Mutating a minibinder against the B5 domain of phenylalanine--tRNA ligase

A helical glutamate, with hydrophobic side chains on one side and an arginine on the other, sits in the middle of this site. The target is the B5 domain of the phenylalanine--tRNA ligase beta subunit from Thermotoga maritima, and the binder is a 71-residue minibinder. All structures and binding changes here come from computation, with nothing measured at the bench.

Target sequence: IEPKKVMLRKARIEKILGTKVEEPGDILRRLEFQVEDRGDSYEVLVPTFRPDVEREIDLIEEIGRIYGYEKVES

Starting binder: MTPAERLIADLRQMLREYPGDPDAQEYVQAILRRVRRERRAGRLSSAEARRELRYHRRQRQRLLAEYRAAQ

The two are predicted to dock like this:
């Protein structure tokens, strides 16, 4: 089983989540994703123990979940 | 209903609220896939489900407003 590579567009993070997220690459690194900043996008390697994370949107959802836990009340 | 059951029901209802918004559909489907997987694996506690409910209540309002504005 090999890690899945997913490209994550920086602009999509804010568009989907409706808010700017500071350091989204660092959030993913804390979840054990490998993240390389390519300027307009991140190149993300998904750990093999996260088969549920297959697409750009899955990464955005992870970012929003962690960011929301740390920043906002509901 | 348990908090986990309520969370899943709320996410399912959100999918019906934005039928012509592919970004909202994609986002809510990702959440639902994760929540269902975590519940099946025993990794979704009531405290976590309550936290998720609070967070997604705000997102639901935002997504609905964006959908209505696009109609």
């Amino acid at each position: 089983i090999e890690p899945k590579k997913v490209m994550l567009r920086k602009a999509r993070i804010e568009k989907i989540l409706g808010t700017k997220v500071e350091e989204p690459g660092d959030i993913l690194r804390r979840l054990e994703f490998q993240v390389e900043d390519r300027g307009d996008s991140y190149e993300v390697l998904v750990p093999t123990f996260r088969p549920d994370v297959e697409r750009e949107i899955d990464l955005i959802e992870e970012i929003g979940r962690i960011y929301g836990y740390e920043k906002v009340e509901s | 209903m348990t908090p986990a059951e309520r969370l899943i029901a709320d996410l399912r209802q959100m999918l019906r609220e934005y039928p012509g918004d592919p970004d909202a559909q994609e986002y809510v489907q990702a959440i639902l896939r994760r929540v269902r997987r975590e519940r099946r694996a025993g990794r979704l506690s009531s405290a976590e489900a309550r936290r998720e409910l609070r967070y997604h209540r705000r997102q639901r309002q935002r997504l609905l407003a964006e959908y209505r504005a696009a109609q």

That glutamate is the target's Glu61. The binder's helix 2 lies across it, while helix 3 runs from the target's Tyr69 toward Leu17. Each candidate is built on the current lead, meaning the best design so far, and compared with it. Mutations always refer to the binder.

Candidate 1 is p.Arg34Lys. In helix 2, Arg34 forms salt bridges with the target's Glu61 and Glu62 and lies against its Arg65, despite their like charge. The mutation probably leaves the binder holding the target far less tightly, and it is dropped. No reliable bound arrangement emerges, so there are no new contacts to inspect. Lysine keeps the charge, which suggests that arginine's reach and broad, hydrogen-bonding guanidinium group matter here.

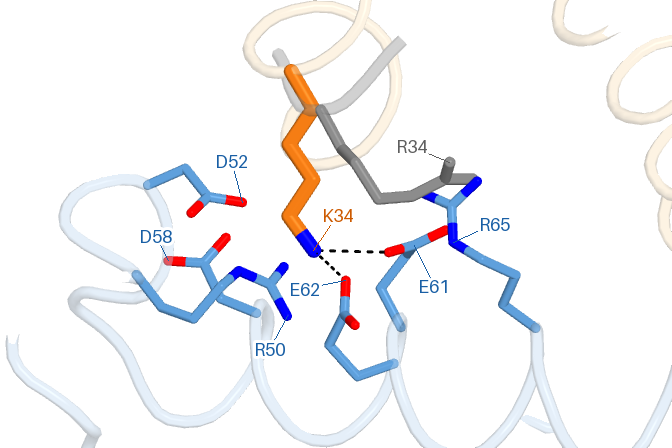
p.Arg34Lys near the target's Glu61, Glu62 and Arg65, with the old side chain in gray, the new one in orange and target residues in blue. The close-ups each come from a single predicted structure, whose polar contacts are dashed; some don't hold up in repeat predictions, and the text doesn't count them.

Candidate 2 combines p.Arg37Gln and p.Arg62Met. Arg37 rests on the target's loop residue Asp52, while Arg62, in helix 3, hydrogen-bonds to the target backbone at Ile16 and Leu17 and packs against Leu17 and Gly18. The modelled complex is weaker than the current lead's, so neither mutation stays. Gln37 only grazes the target's Pro51 and Asp52, Met62 hardly reaches Leu17 and Gly18, and the binder's Glu26 loses its salt bridge to the target's Arg12. Methionine's side chain cannot donate hydrogen bonds, a plausible cost, but either mutation could be responsible.

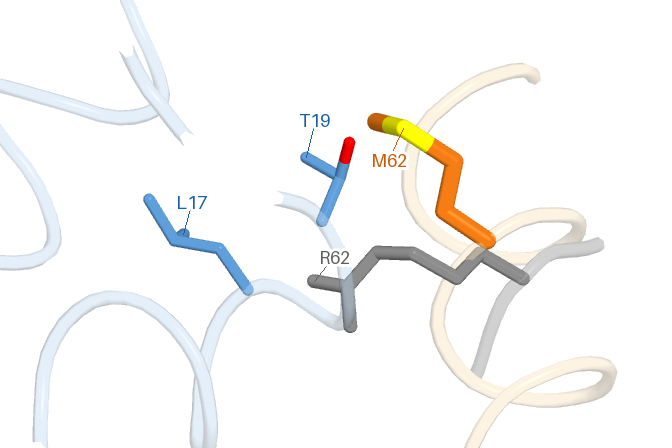
p.Arg62Met beside the target's Leu17 and Thr19, with the old binder laid onto the new pose.

Candidate 3 is p.Arg34Glu, reversing the charge of the residue that pairs with the target's Glu61 and Glu62. This variant is expected to fall far short of the current lead and is discarded. Its position on the target is uncertain. A glutamate might suit the target's Arg65, but repulsion from the neighbouring acids and the loss of arginine's bridges likely outweigh that.

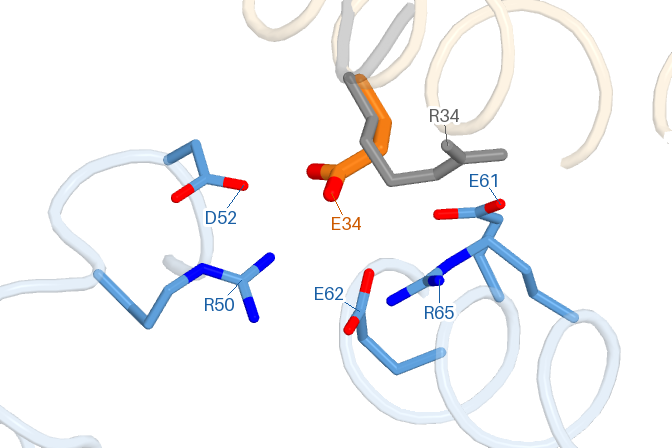
p.Arg34Glu near the target's Glu61, Glu62 and Arg65, with the variant laid onto the earlier design's pose.

Candidate 4 is p.Arg33Leu. Arg33, in helix 2, forms a salt bridge with the target's Asp58 but also sits close to its positively charged Arg55. With leucine in place, the binder is predicted to underperform the current lead badly, so Arg33 stays. No trustworthy complex is found. Presumably the bridge to Asp58 is worth more than any relief from removing the like charge.

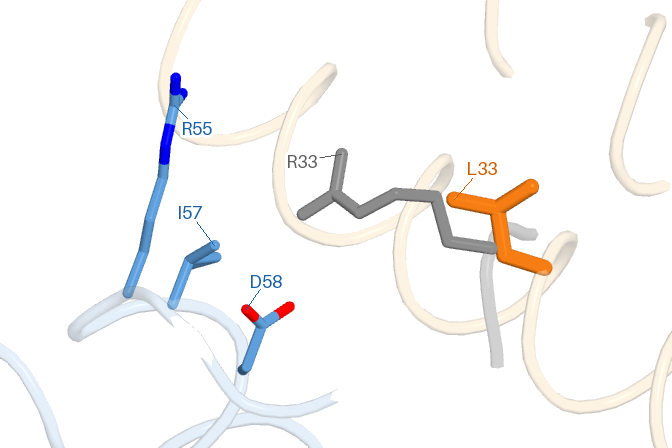
p.Arg33Leu with the target's Arg55, Ile57 and Asp58.

Candidate 5 is p.His56Ile, at a helix 3 position with no consistent target contact. The computed verdict is stabilizing for binding, and this becomes the current lead. Ile56 makes no consistent contact either, and the binder's Tyr27 stops packing against the target's Ile57. The contacts don't explain the gain, though an effect on the binder's own packing is conceivable.

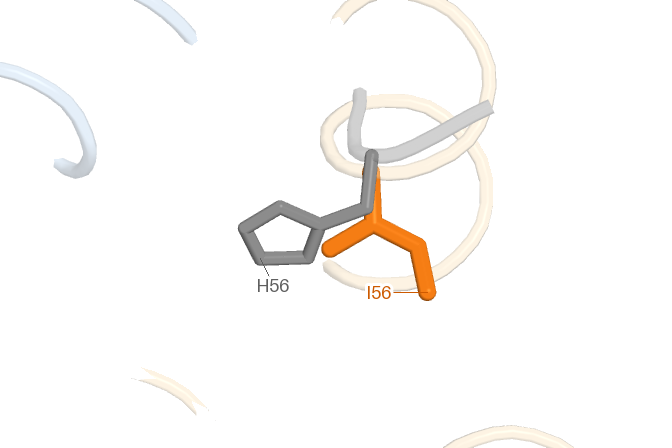
p.His56Ile, with no target residue close enough to be drawn.

Candidate 6 is p.Ala30Met. The methyl group of Ala30, in helix 2, fits against the target's Ile57 and Glu61. Methionine probably makes binding much weaker and is not kept. The variant has no dependable docked position. My reading is that the helix approaches the target too closely here to accommodate a long side chain.

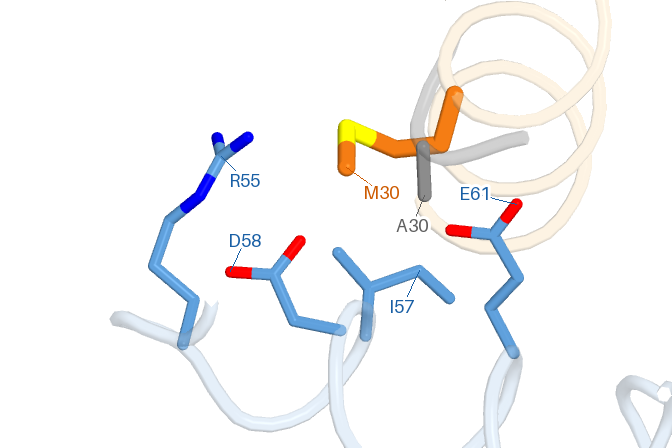
p.Ala30Met among the target's Arg55, Ile57, Asp58 and Glu61.

Candidate 7 pairs p.Arg34Ser with p.Arg37Leu. In the current lead, Arg34 bridges to the target's Glu61 and Arg37 leans on its Asp52. The complex is predicted to be far weaker than the current lead's, and both arginines stay. No convincing binding mode remains. Earlier results suggest that losing Arg34 could be enough, so the effect of Leu37 cannot be judged.

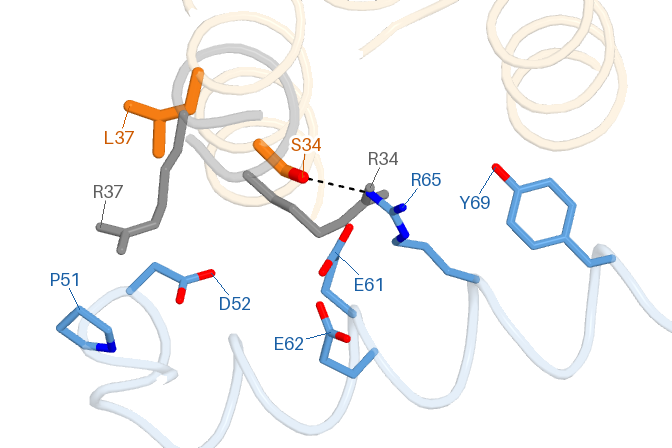
p.Arg34Ser and p.Arg37Leu near the target's Asp52, Glu61, Glu62 and Arg65.

Candidate 8 is p.Ala30Lys, putting a positive charge where alanine meets the target's Ile57 and Glu61. The variant is expected to bind far less well than the current lead and is set aside. Lys30 does form salt bridges with the target's Asp58 and Glu61, but the binder's Arg33 loses Asp58 and its Arg37 comes off Asp52. As with methionine, size is the likely trouble, and lysine may also compete with Arg33. New salt bridges can come at the expense of existing contacts.

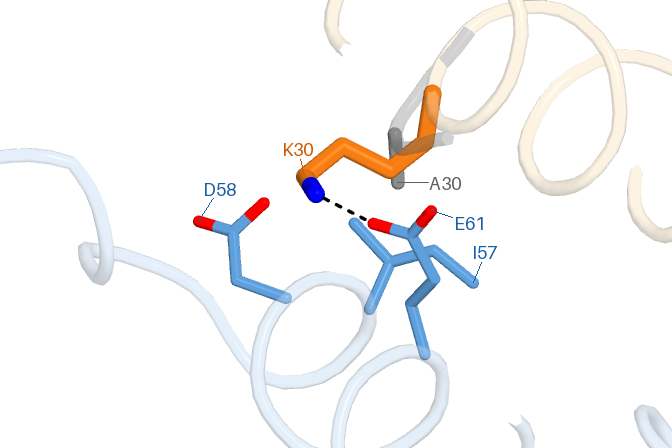
p.Ala30Lys with the target's Ile57, Asp58 and Glu61.

Candidate 9 is p.Arg37Lys, changing the helix 2 residue that rests on the target's Asp52. With lysine there, predicted binding roughly matches the current lead, which remains unchanged. Lys37 packs on Asp52 as well. Unlike position 34, this spot seems content with either long, basic side chain.

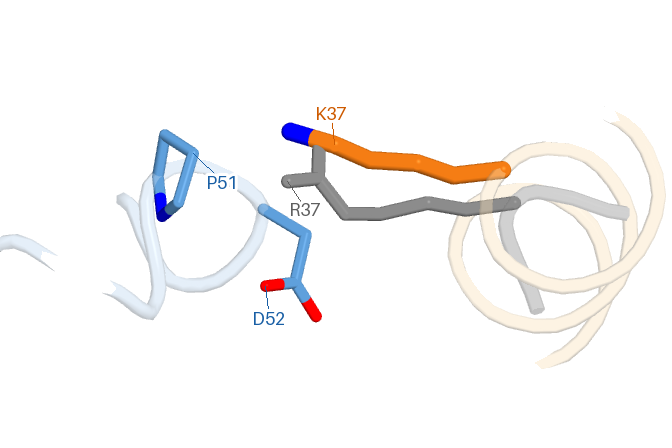
p.Arg37Lys beside the target's Pro51 and Asp52.

Candidate 10 combines p.Glu48Ala and p.Glu52Asp in helix 3. Glu48 has no persistent target contact, while Glu52 hydrogen-bonds to the target's Tyr69. The pair comes out as favourable for predicted binding, and both mutations enter the current lead. Ala48 still makes no persistent contact, and the binder's Asp52 keeps the bond to Tyr69. A shorter acid may hold that bond with less flexibility, or alanine may steady the helix, but the contacts settle nothing and neither mutation is tested alone.

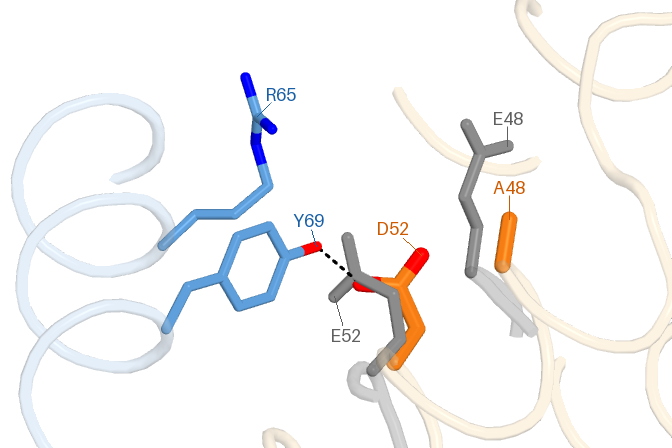
p.Glu52Asp and p.Glu48Ala, shown with the target's Arg65 and Tyr69.

Candidate 11 joins p.Tyr27Arg with p.Arg51Gln. Tyr27, in helix 2, covers the target's Ile16, Leu17 and Glu61, and Arg51, in helix 3, lies against its Tyr69. Together the mutations probably weaken binding severely, so neither is kept. The binder cannot be placed with any confidence. Putting a charge against hydrophobic residues looks costly, but so might removing arginine from a tyrosine ring, and the effects cannot be separated.

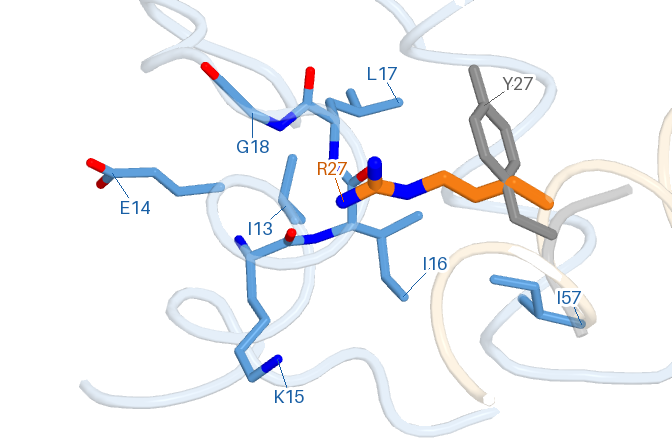
p.Tyr27Arg near the target's Ile16, Leu17 and Ile57, with the variant laid onto the earlier design's pose.

Candidate 12 is p.Gln59Glu, in helix 3, where glutamine just brushes the target's Leu17. The modelled complex is tighter than the current lead's, and this variant takes over. Glu59 has the same marginal contact, so the interface offers no clear explanation. The new charge might interact with nearby arginines in the binder's own helix, but that is a guess.

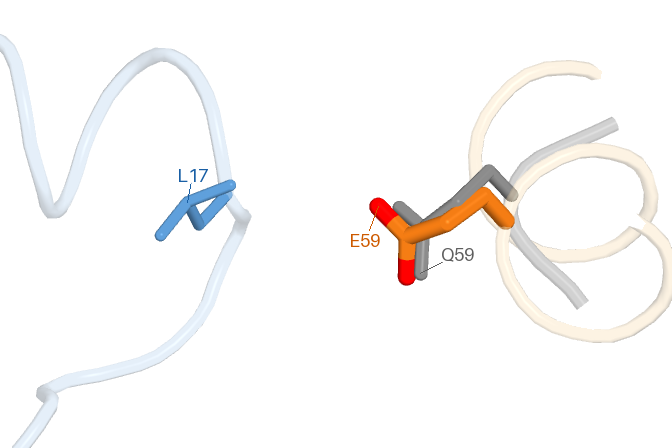
p.Gln59Glu beside the target's Leu17.

Candidate 13 is p.Tyr27Phe, removing the hydroxyl from the ring that contacts the target's Ile16, Leu17 and Glu61. The variant is expected to bind about as well as the current lead, so Tyr27 stays. Phe27 keeps those contacts and adds the target's Ile57, while the binder's Tyr55 picks up the target's Gly68. The ring apparently does the work, with the hydroxyl dispensable.

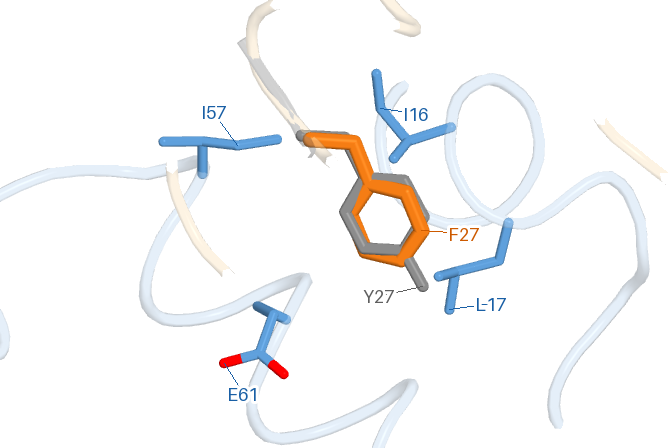
p.Tyr27Phe with the target's Ile16, Leu17, Ile57 and Glu61.

Candidate 14 combines p.Glu26Val and p.Ile31Val in helix 2. Glu26 forms a salt bridge with the target's Arg12 and packs on its Ile57, while Ile31 touches its Glu61. With both valines in place, predicted binding drops far below the current lead, and the pair is discarded. No credible complex results. The missing charge, reduced packing and valine's modest helix propensity could all contribute, so neither mutation can be singled out.

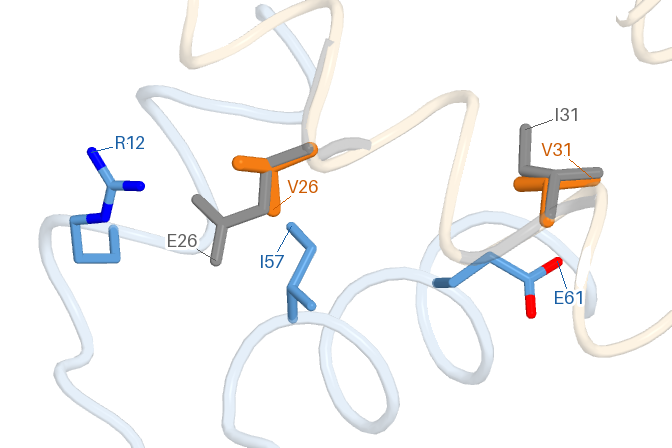
p.Glu26Val and p.Ile31Val near the target's Arg12, Ile57 and Glu61, with the variant laid onto the earlier design's pose.

Candidate 15 is p.Arg54Lys, at a helix 3 residue that scarcely reaches the target's Val72. The computed effect on binding is roughly neutral, and the current lead stands. Lys54 packs more fully against Val72, but this peripheral contact seems to add little.

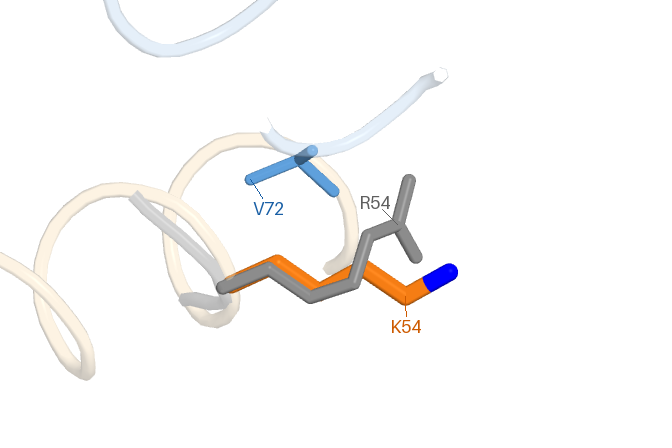
p.Arg54Lys beside the target's Val72.

Candidate 16 is p.Arg58Gln. The binder's Arg58, also in helix 3, skims the target's Lys71 and Val72. Glutamine probably leaves binding about as tight as before and is not adopted. Gln58 settles against Val72, yet neither that contact nor removing a positive charge near Lys71 appears to matter much.

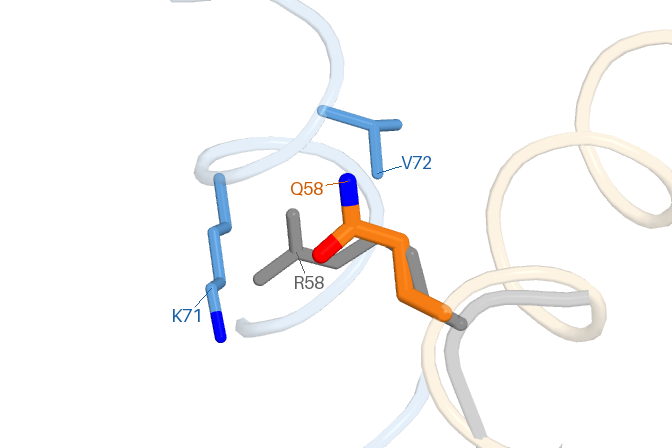
p.Arg58Gln with the target's Lys71 and Val72.

The best design overall is candidate 12, carrying p.Glu48Ala, p.Glu52Asp, p.His56Ile and p.Gln59Glu. It is predicted to bind far better than the starting design, with a confidently modelled interface.

Final binder: MTPAERLIADLRQMLREYPGDPDAQEYVQAILRRVRRERRAGRLSSAAARRDLRYIRRERQRLLAEYRAAQ

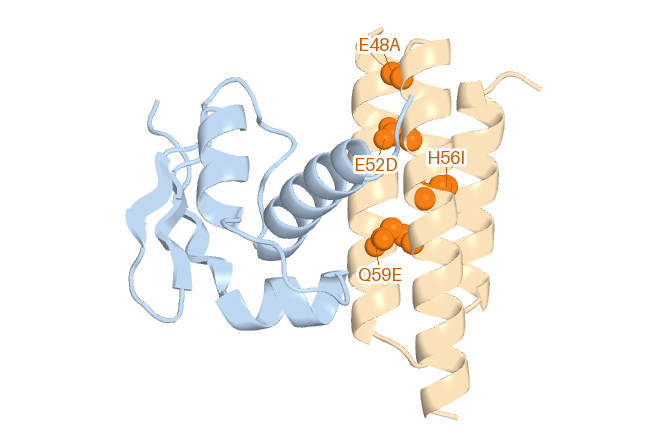
The whole final complex, with the target in pale blue, the binder in pale orange and side chains that differ from the start as orange spheres.

For this target, the predictions favor keeping helix 2 largely intact. That means arginine at binder position 34 for the target's Glu61, arginine at 33 for Asp58, a small residue at 30 against Ile57, and an aromatic ring at 27 over Ile16 and Leu17. Arginine or lysine serves at 37. The binder's Asp23 and Glu26 pair with the target's Arg12, and Asp23 also with Lys15, although neither acid is tested alone.

In helix 3, the best model has the binder's Arg51, Asp52 and Tyr55 around the target's Tyr69, with Arg62 hydrogen-bonding to the backbone at Ile16 and Leu17. The predicted gains all come from this helix, through changes that add no contacts of their own, while extra packing on the target's Val72 brings little. The predictions argue against long side chains at binder position 30, replacing Arg34 even with lysine, and giving up the Arg33 salt bridge to remove a nearby like charge.